# Tuning a helical minibinder against a ThiI AANH domain

An interface that mixes greasy and charged side chains poses a chemical problem: a binder must shield hydrocarbon from water without leaving buried charges unpaired. Such a site was the subject here, on a ThiI AANH domain-containing protein from unclassified Candidatus Bathyarchaeota.

Target sequence: MKIIPTSVSHLVKTKGLALLSGGLDSTLAVKAMVDQGLEIEAVHFTTPFCNCDKCSVDDVSEQFDVPVHHIFMGQEFLDLVADPPHGYGSHMNICIDCRINMFRGAKKLGDEIGAEFYVTGEVLGQRPFSQRRKAMELIETEAGLDRKILRPLSAKLMGKTEVEEEGIVDRDSLYAIQGRRRIPQMELAEELGVYDYPCPSGGCLLTDPQFAIKLRDYLHYKGKLKLDDMILLRIGRYFRIGKARAIVGRNEKENNVLSALAERRGFLRFEVKGHMGPVSILLGDAEVGVVEKVSALTARYSDAPRDKVVEVECIGGDTGVLRVSSMGDEEIKTLRIKE

Starting 94-residue minibinder: MSDRRIIRLFRKLFVVVPDEQFFIFVQLYFLFFEFVQSKNRKERERIVKRILRLLRRIARRIDGDRRVSRDDERDERTDELIEELMRMIERFVR

Predicted structure:
Amino acid sequence: MKIIPTSVSHLVKTKGLALLSGGLDSTLAVKAMVDQGLEIEAVHFTTPFCNCDKCSVDDVSEQFDVPVHHIFMGQEFLDLVADPPHGYGSHMNICIDCRINMFRGAKKLGDEIGAEFYVTGEVLGQRPFSQRRKAMELIETEAGLDRKILRPLSAKLMGKTEVEEEGIVDRDSLYAIQGRRRIPQMELAEELGVYDYPCPSGGCLLTDPQFAIKLRDYLHYKGKLKLDDMILLRIGRYFRIGKARAIVGRNEKENNVLSALAERRGFLRFEVKGHMGPVSILLGDAEVGVVEKVSALTARYSDAPRDKVVEVECIGGDTGVLRVSSMGDEEIKTLRIKE
Amino acid sequence: MSDRRIIRLFRKLFVVVPDEQFFIFVQLYFLFFEFVQSKNRKERERIVKRILRLLRRIARRIDGDRRVSRDDERDERTDELIEELMRMIERFVR
Repeated sequence: MKIIPTSVSHLVKTKGLALLSGGLDSTLAVKAMVDQGLEIEAVHFTTPFCNCDKCSVDDVSEQFDVPVHHIFMGQEFLDLVADPPHGYGSHMNICIDCRINMFRGAKKLGDEIGAEFYVTGEVLGQRPFSQRRKAMELIETEAGLDRKILRPLSAKLMGKTEVEEEGIVDRDSLYAIQGRRRIPQMELAEELGVYDYPCPSGGCLLTDPQFAIKLRDYLHYKGKLKLDDMILLRIGRYFRIGKARAIVGRNEKENNVLSALAERRGFLRFEVKGHMGPVSILLGDAEVGVVEKVSALTARYSDAPRDKVVEVECIGGDTGVLRVSSMGDEEIKTLRIKE
Repeated sequence: MSDRRIIRLFRKLFVVVPDEQFFIFVQLYFLFFEFVQSKNRKERERIVKRILRLLRRIARRIDGDRRVSRDDERDERTDELIEELMRMIERFVR
């Protein structure tokens, strides 16, 4: 008796979860998997230190019809930045611990959606600190994903993953790209018809020396990194005043955000009376000398004449108007936190 | 003016939005100011694309939160203000 199958598509597509950074390499990795007929979902991680409008992956989702999950790494990531078990790279970069944390988050999501393997755009030797064989192996082991992380762009140069050994992924159709040059990826993009990959590389503030000096100061001052404080390091001019800190707005949009932060968080707010000027906020205790210095600082960045006593309104406590002289430029240099 | 109404709504929302969303709203606010000040048509088009990307991210966040917490009156009121802001921005930037 012959039994004719009622469905020739009874084979369930194996599901993979791709880590999308928004750059060319991760886009190519997703394309390579979709071209093999594999079911791919993607995950995009963001942090308080990313530029969200530059690292959008929605265009990749639409182009390849791939669902994209968005995960914000909040306080747990900040705890890693404050004390990374595998150390810092450039400035406050924590590449190894960041990758481990991302893969742990990806594994948790993968378990929820039924993913059997993971995909990245990592290229062997492209990033010497985190993309050496030993670093990649460490990251896989620490994330609990040994032999489950496929790197399509370097697959032929690396040991087989489980899905390659099982024949679910066609390893012969994958690539042997390595090193720091970008030309092979650009040639592959043209071959695969990938023309729109929106995220520029190098968008993390942890590698920016100006941001890193403020972040190190904050960590030293507070002892830990708090999620609701990270925006304070990204807005305005940042000053150390004894055990306190002050932020002075640069323009109208920053002044509006600082005013809202003062109301939201209960910070003292400073504005010059009778002249155009910035909004300043005080972080820390309102000691007499500190309040006077923030007032003088606020006056200095206003349109008020430098040679006159200026009235500065202090809002948000048992405070009023202070009469101060504008702070001198040499004192400002000693208080300003910048590299 | 409708840009003034949008700015006032931003200020209200900055006080009430959750900490994990606050940064995205600051970025949207800065892009909105950049759009208002832009005179170059090509520059405006680039800014609009960036605004729309952030709006889509915010919309996905709201949909996710509704599936988890449907009965929280405060969260629903904040979400309604966010949706109003998003509609006003989309209309303003076309």

All structures and all changes in binding were computed, and none was checked by experiment. Each mutant was made from, and compared with, the baseline, meaning the best design up to that point. Mutations always refer to the binder.

## 1. p.Asp3Glu and p.Val15Ile

Both mutations lay in helix 1, where Asp3 had no lasting target contact and Val15 rested against target Glu263. I'd call the pair neutral for predicted binding, and the baseline stayed. Ile15 also reached target Ala260, while Glu3 found no partner. The added hydrocarbon apparently counted for little here.

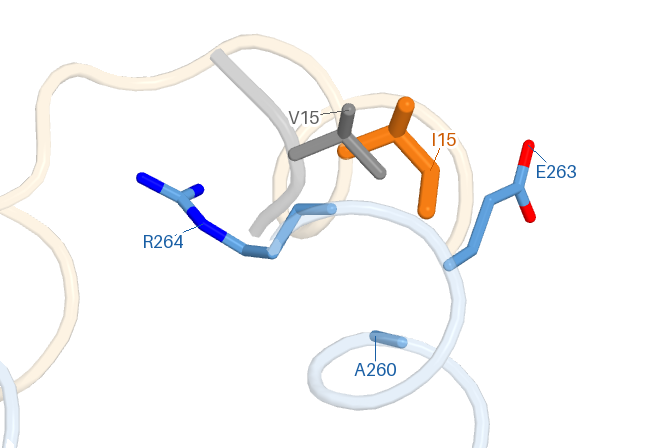
The p.Val15Ile site, with the old side chain in gray, the new one in orange and target Ala260, Glu263 and Arg264 in blue. Throughout, dashed lines are the polar contacts of just the one model drawn; a bond that most other predictions lack is treated as absent in the text.

## 2. p.Ile24Leu and p.Leu31Val

In helix 2, Ile24 had no regular partner and Leu31 leaned on target Asp53. Against the baseline, these mutations were predicted to leave binding about the same, and neither was kept. Leu24 met target Cys52 and Val31 still reached Asp53, suggesting some tolerance for aliphatic swaps.

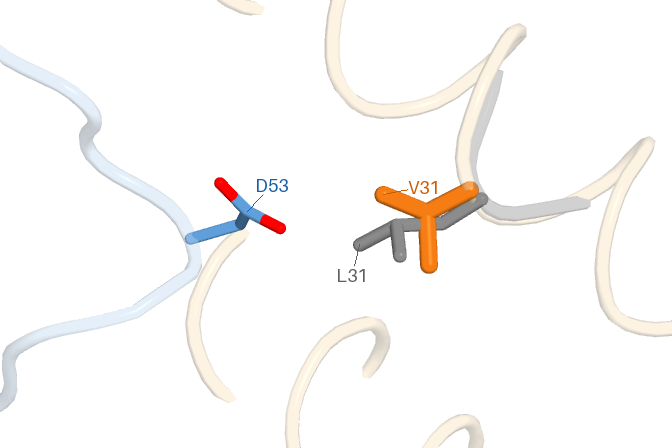
The p.Leu31Val site beside target Asp53.

## 3. p.Gln27Arg and p.Ile62Leu

Gln27 in helix 2 lay against target Cys52, while Ile62 in helix 3 made no persistent contact. The mutations stabilized the modelled complex, and this mutant became the baseline. Arg27 hydrogen-bonded to target Asn51 and formed a salt bridge with target Asp53. Leu62 stayed unengaged, so charge pairing with this loop was the likelier cause, although the mutations were not separated.

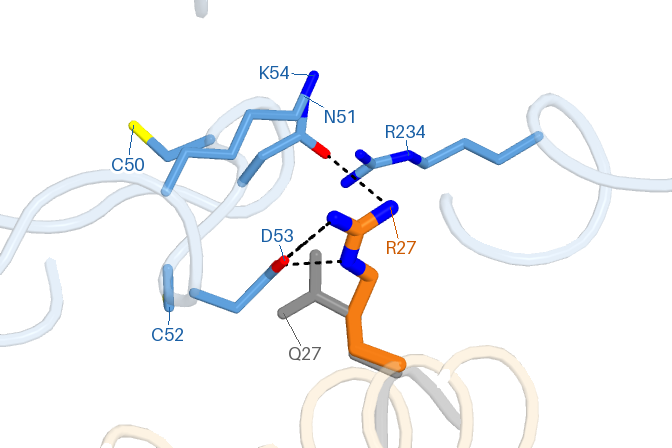
The p.Gln27Arg site with target Cys50 to Lys54 and Arg234.

## 4. p.Tyr29Thr and p.Arg60Gly

Tyr29 in helix 2 covered target Lys253, Asn256 and Val257 and hydrogen-bonded to Asn256. Arg60 in helix 3 paired with target Asp58 and hydrogen-bonded to target His70. In this mutant, predicted recognition of the target was far poorer, and it was discarded. Thr29 only grazed Val257, Gly60 held nothing, and the binder shifted position. Lost reach at either site could have been responsible, as could glycine's tendency to loosen helices.

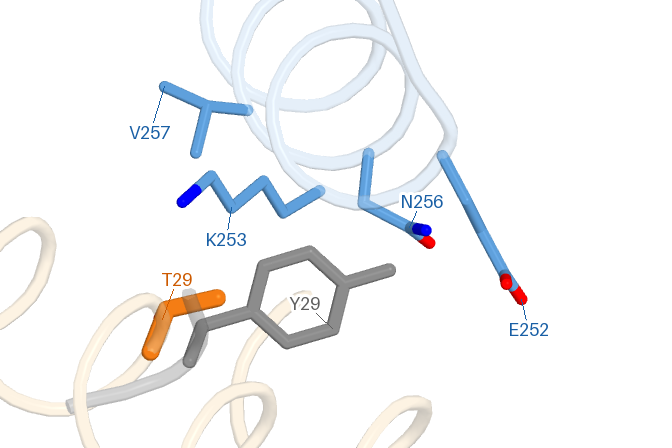
The p.Tyr29Thr site with target Glu252, Lys253, Asn256 and Val257.

## 5. p.Val15Ile and p.Phe30Asn

Val15 touched target Glu263, and Phe30 in helix 2 sat against target Ile235, Lys253 and Val257. I'd call this pair a winner for predicted binding, and both were carried forward. Ile15 again added target Ala260, Asn30 merely brushed Lys253, and binder Tyr29 gained a hydrogen bond to the Lys253 backbone. Because Ile15 had brought no gain in mutant 1, removal of the ring may have let helix 2 settle more favorably.

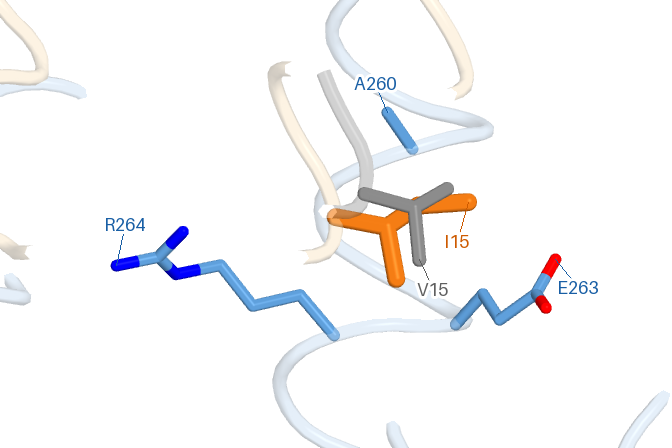
The p.Val15Ile site with target Ala260, Glu263 and Arg264.

## 6. p.Asn30Tyr and p.Lys49Arg

Asn30 lightly touched target Lys253, as Lys49 in helix 3 did target Asp59. The pair was predicted to make a poorer binder than the baseline and was dropped. Tyr30 pressed against Lys253, Arg49 had no stable partner, and binder Tyr29 lost its bond to the target backbone. That bond had also been absent with Phe30, so a ring at position 30 plausibly hindered its neighbor.

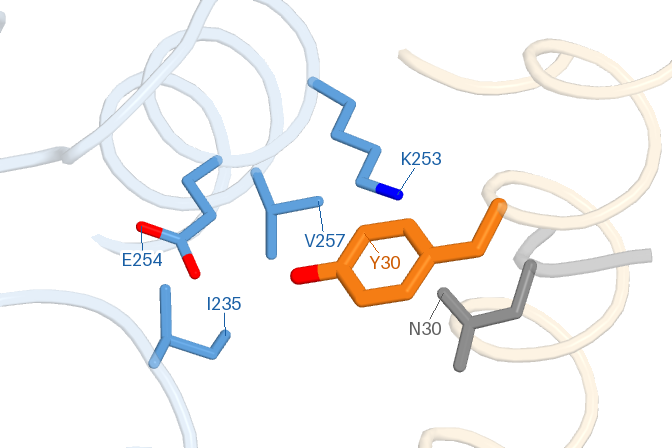
The p.Asn30Tyr site with target Ile235, Lys253, Glu254 and Val257.

## 7. p.Phe23Glu and p.Glu34Trp

In helix 2, Phe23 nestled among target Pro48, Phe72, Met230 and Ile231, while Glu34 had no consistent contact. The mutations destabilized the computed complex and were not kept. Glu23 traded the nonpolar cluster for a salt bridge with target Arg234, and Trp34 lay against target Lys54. A new ion pair probably could not repay the lost hydrophobic burial, though Trp34 may have shared the blame.

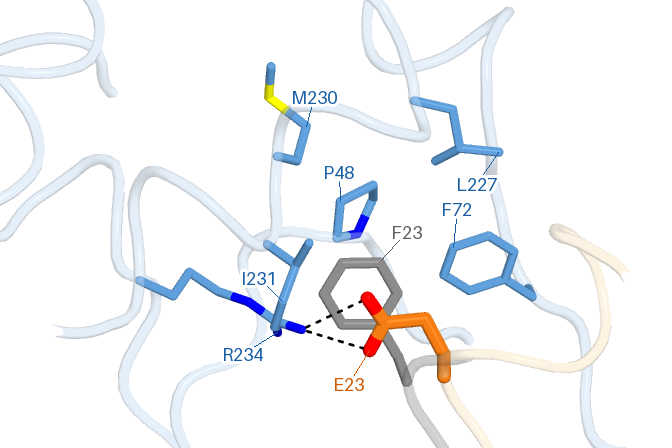
The p.Phe23Glu site with target Pro48, Phe72, Met230, Ile231 and Arg234.

## 8. p.Val16Ile, p.Phe22Ala and p.Phe33Trp

Val16 in helix 1 skimmed target Arg264. In helix 2, Phe22 fitted against target Ile231, Leu261 and Arg264, and Phe33 against target Lys253. Modelled recognition was far poorer in this mutant, so the baseline stood. Ile16 behaved like valine and Trp33 added target Glu252, but Ala22 lost Leu261 and scarcely reached the others. The gap left by the ring was the most plausible cause.

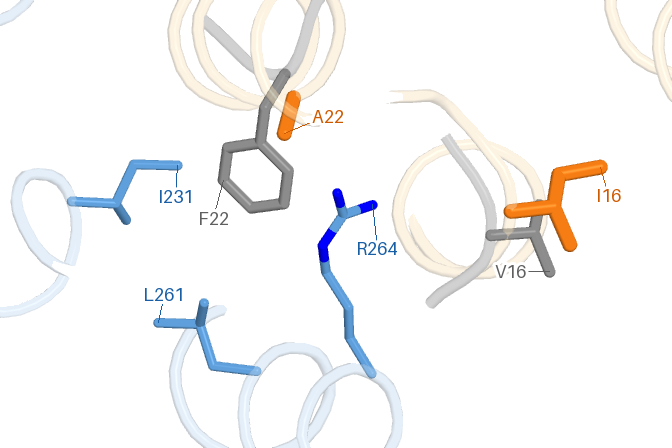
The p.Phe22Ala and p.Val16Ile sites with target Ile231, Leu261 and Arg264.

## 9. p.Tyr29Gln and p.Arg57Tyr

Tyr29 lay over target Lys253 and Val257, hydrogen-bonding to the Lys253 backbone and to target Asn256. Arg57 in helix 3 hydrogen-bonded to target His70. I'd call these mutations neutral for predicted binding, and they were not adopted. Gln29 preserved the hydrogen bonds, while Tyr57 only skirted target Asp58 and His70. Unlike threonine, glutamine seemed long enough to do tyrosine's polar work.

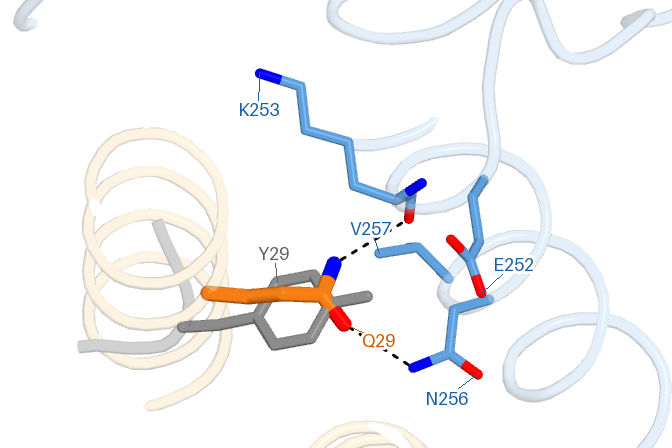
The p.Tyr29Gln site with target Glu252, Lys253, Asn256 and Val257.

## 10. p.Phe33Trp, p.Arg50Ile and p.Gly64Ala

Phe33 touched target Lys253. In helix 3, Arg50 lay against target Lys54 and Gly64 had no regular contact. The trio was predicted to make a better binder and became the baseline. Trp33 added target Glu252, and Ile50 contacted target Lys54 and Ser56. Elsewhere, binder Arg4 paired with Glu252, and binder Arg27 hydrogen-bonded to the backbone of target Asp53 and Cys55. A broader ring, less positive charge beside Lys54 and a helix-favoring alanine could each have helped.

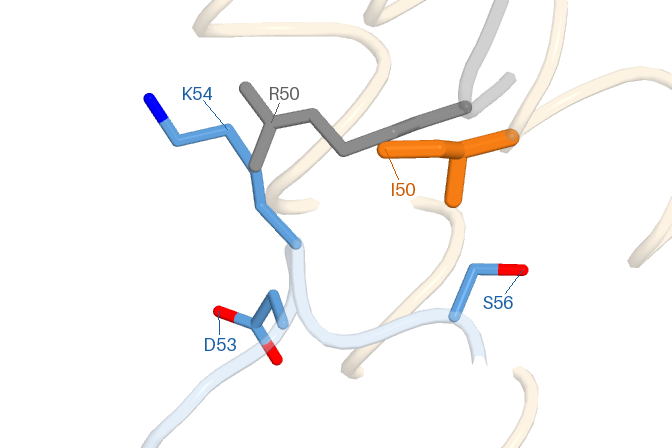
The p.Arg50Ile site with target Asp53, Lys54 and Ser56.

## 11. p.Val17Ala and p.Glu34Asp

Val17, in a loop, hydrogen-bonded through its backbone to target Arg264, and Glu34 by now formed a salt bridge with target Lys54. The mutations left the predicted stability of the complex essentially unchanged and were not retained. Both interactions survived, presumably because the first needed no particular side chain and aspartate supplied the charge for the second.

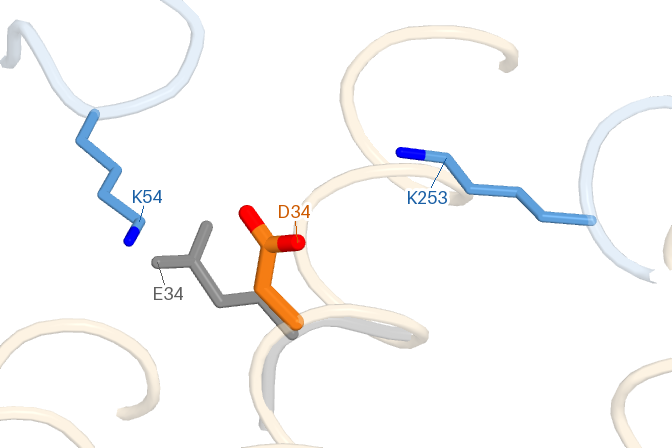
The p.Glu34Asp site with target Lys54 and Lys253.

## 12. p.Arg11Lys, p.Asp19Glu and p.Phe22Leu

Arg11 in helix 1 sat near the like charge of target Arg269. Asp19 in helix 2 adjoined target Asp228 and paired with target Arg264, while Phe22 contacted target Ile231, Leu261 and Arg264. Predicted recognition was intact but no better, so the baseline remained. Lys11 met target Asn256. Glu19 lost the salt bridge but hydrogen-bonded to the Asp228 backbone. Leu22 kept Ile231 and Leu261, suggesting, alongside the alanine mutant, that hydrophobic bulk mattered more than aromaticity.

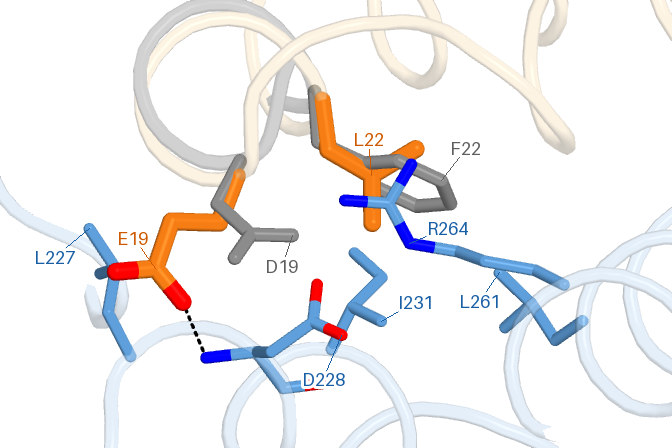
The p.Asp19Glu and p.Phe22Leu sites with target Leu227, Asp228, Ile231, Leu261 and Arg264.

## 13. p.Arg27His, p.Glu43Arg and p.Arg57Leu

Arg27 held the backbone of target Asp53 and Cys55. In helix 3, Glu43 paired with target Lys54 and Arg57 rested on target His70. I'd call this set a loser for predicted binding, and it was set aside. Leu57 still reached His70, but His27 touched Asp53 without the hydrogen bonds, and Arg43 placed a positive charge beside Lys54. Lost bonds and new repulsion were both credible causes.

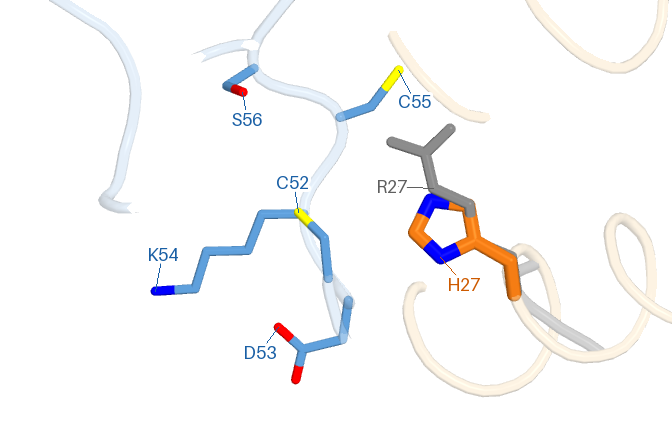
The p.Arg27His site with target Cys52 to Ser56.

## 14. p.Arg27Met and p.Leu31Val

Arg27 bonded to the same target loop, and Leu31, one helical turn away, covered target Asp53 and Lys54. Against the baseline, the pair was predicted to leave a far poorer binder and was rejected. Met27 lay against target Cys52 and Arg234, Val31 kept only Lys54, and binder Asn30 lost a hydrogen bond it had acquired to Asp53. Val31 had been tolerated in mutant 2, which cast suspicion on methionine, whose side chain cannot donate hydrogen bonds.

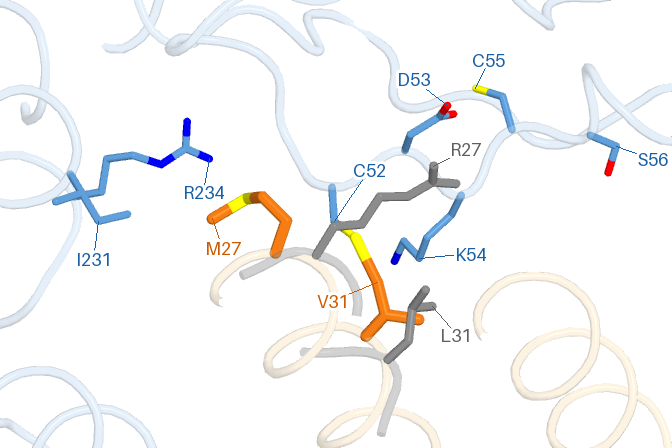
The p.Arg27Met and p.Leu31Val sites with target Cys52 to Ser56, Ile231 and Arg234.

## 15. p.Arg11Met and p.Arg27Met

Methionine replaced both Arg11, near target Arg269, and Arg27, bonded to target Asp53 and Cys55. This destabilized the modelled complex, and the baseline held. Met11 contacted target Asn256, Met27 hardly reached target Asn51 and Asp53, and binder Asn30 again let go of Asp53. The repeated loss pointed to Arg27 as an anchor, and the steeper fall in mutant 14 hinted that Leu31 mattered more without it.

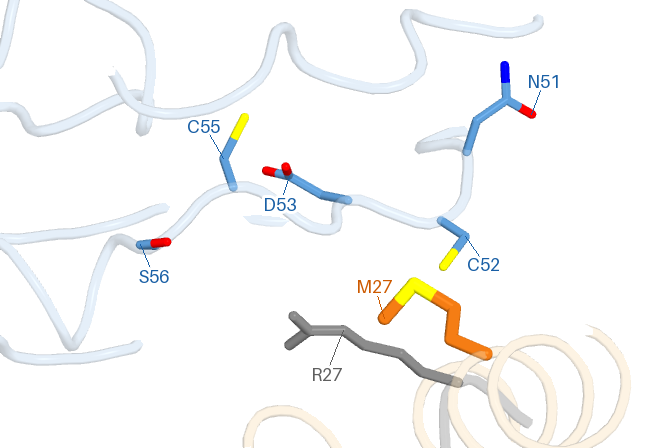
The p.Arg27Met site with target Asn51, Cys52, Asp53, Cys55 and Ser56.

## 16. p.Phe14Val and p.Glu34Asp

Phe14 in helix 1 lay on target Val257, with its backbone bonded to target Arg264, and Glu34 paired with target Lys54. Computed recognition was far poorer in this mutant, which was not kept. Val14 retained the backbone bond but touched target Ala260 instead of Val257. Asp34 lost its salt bridge, as did binder Arg4. Since Asp34 had been tolerated in mutant 11, the missing ring was the likelier cause.

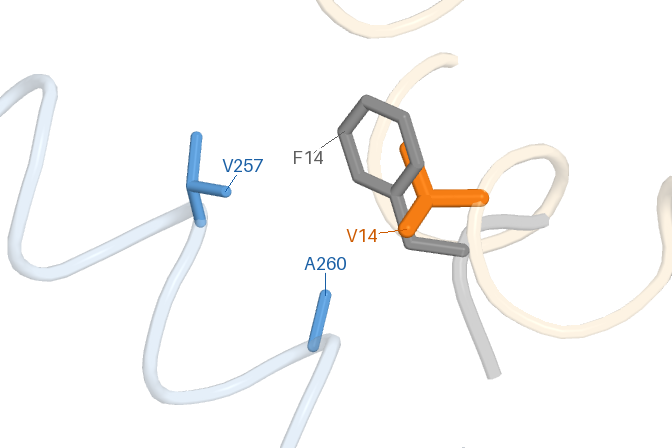
The p.Phe14Val site with target Val257 and Ala260.

## What this target wants from a binder

The best design was mutant 10, predicted to bind far better than the start. It carried p.Val15Ile, p.Gln27Arg, p.Phe30Asn, p.Phe33Trp, p.Arg50Ile, p.Ile62Leu and p.Gly64Ala.

Final sequence: MSDRRIIRLFRKLFIVVPDEQFFIFVRLYNLFWEFVQSKNRKERERIVKIILRLLRRIARRLDADRRVSRDDERDERTDELIEELMRMIERFVR

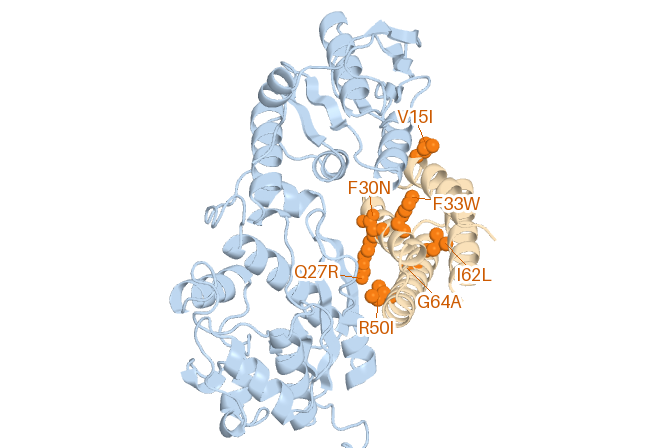
The final complex, with the target in pale blue, the binder in pale orange and side chains that differ from the start as orange spheres.

Mutations always came in groups, so preferences at single positions remain inferences. The predictions favored large hydrophobic side chains at binder positions 14, 22 and 23, facing target Val257, Leu261, Ile231 and Phe72. Phenylalanine suited all three, and leucine was tolerated at 22.

At the target's Asp53 to Ser56 loop, they favored binder Arg27 as a hydrogen-bond donor, acidic residues at 34 and 43 around target Lys54, and uncharged isoleucine at 50. Near target Lys253, they favored a long hydrogen-bonding side chain at binder position 29, small polar asparagine at 30 and a broad ring at 33.

The changes to avoid, by these predictions, were shrinking binder positions 14, 22 or 29, an acid at 23, histidine or methionine at 27, a ring at 30, a positive charge at 43 and possibly glycine at 60.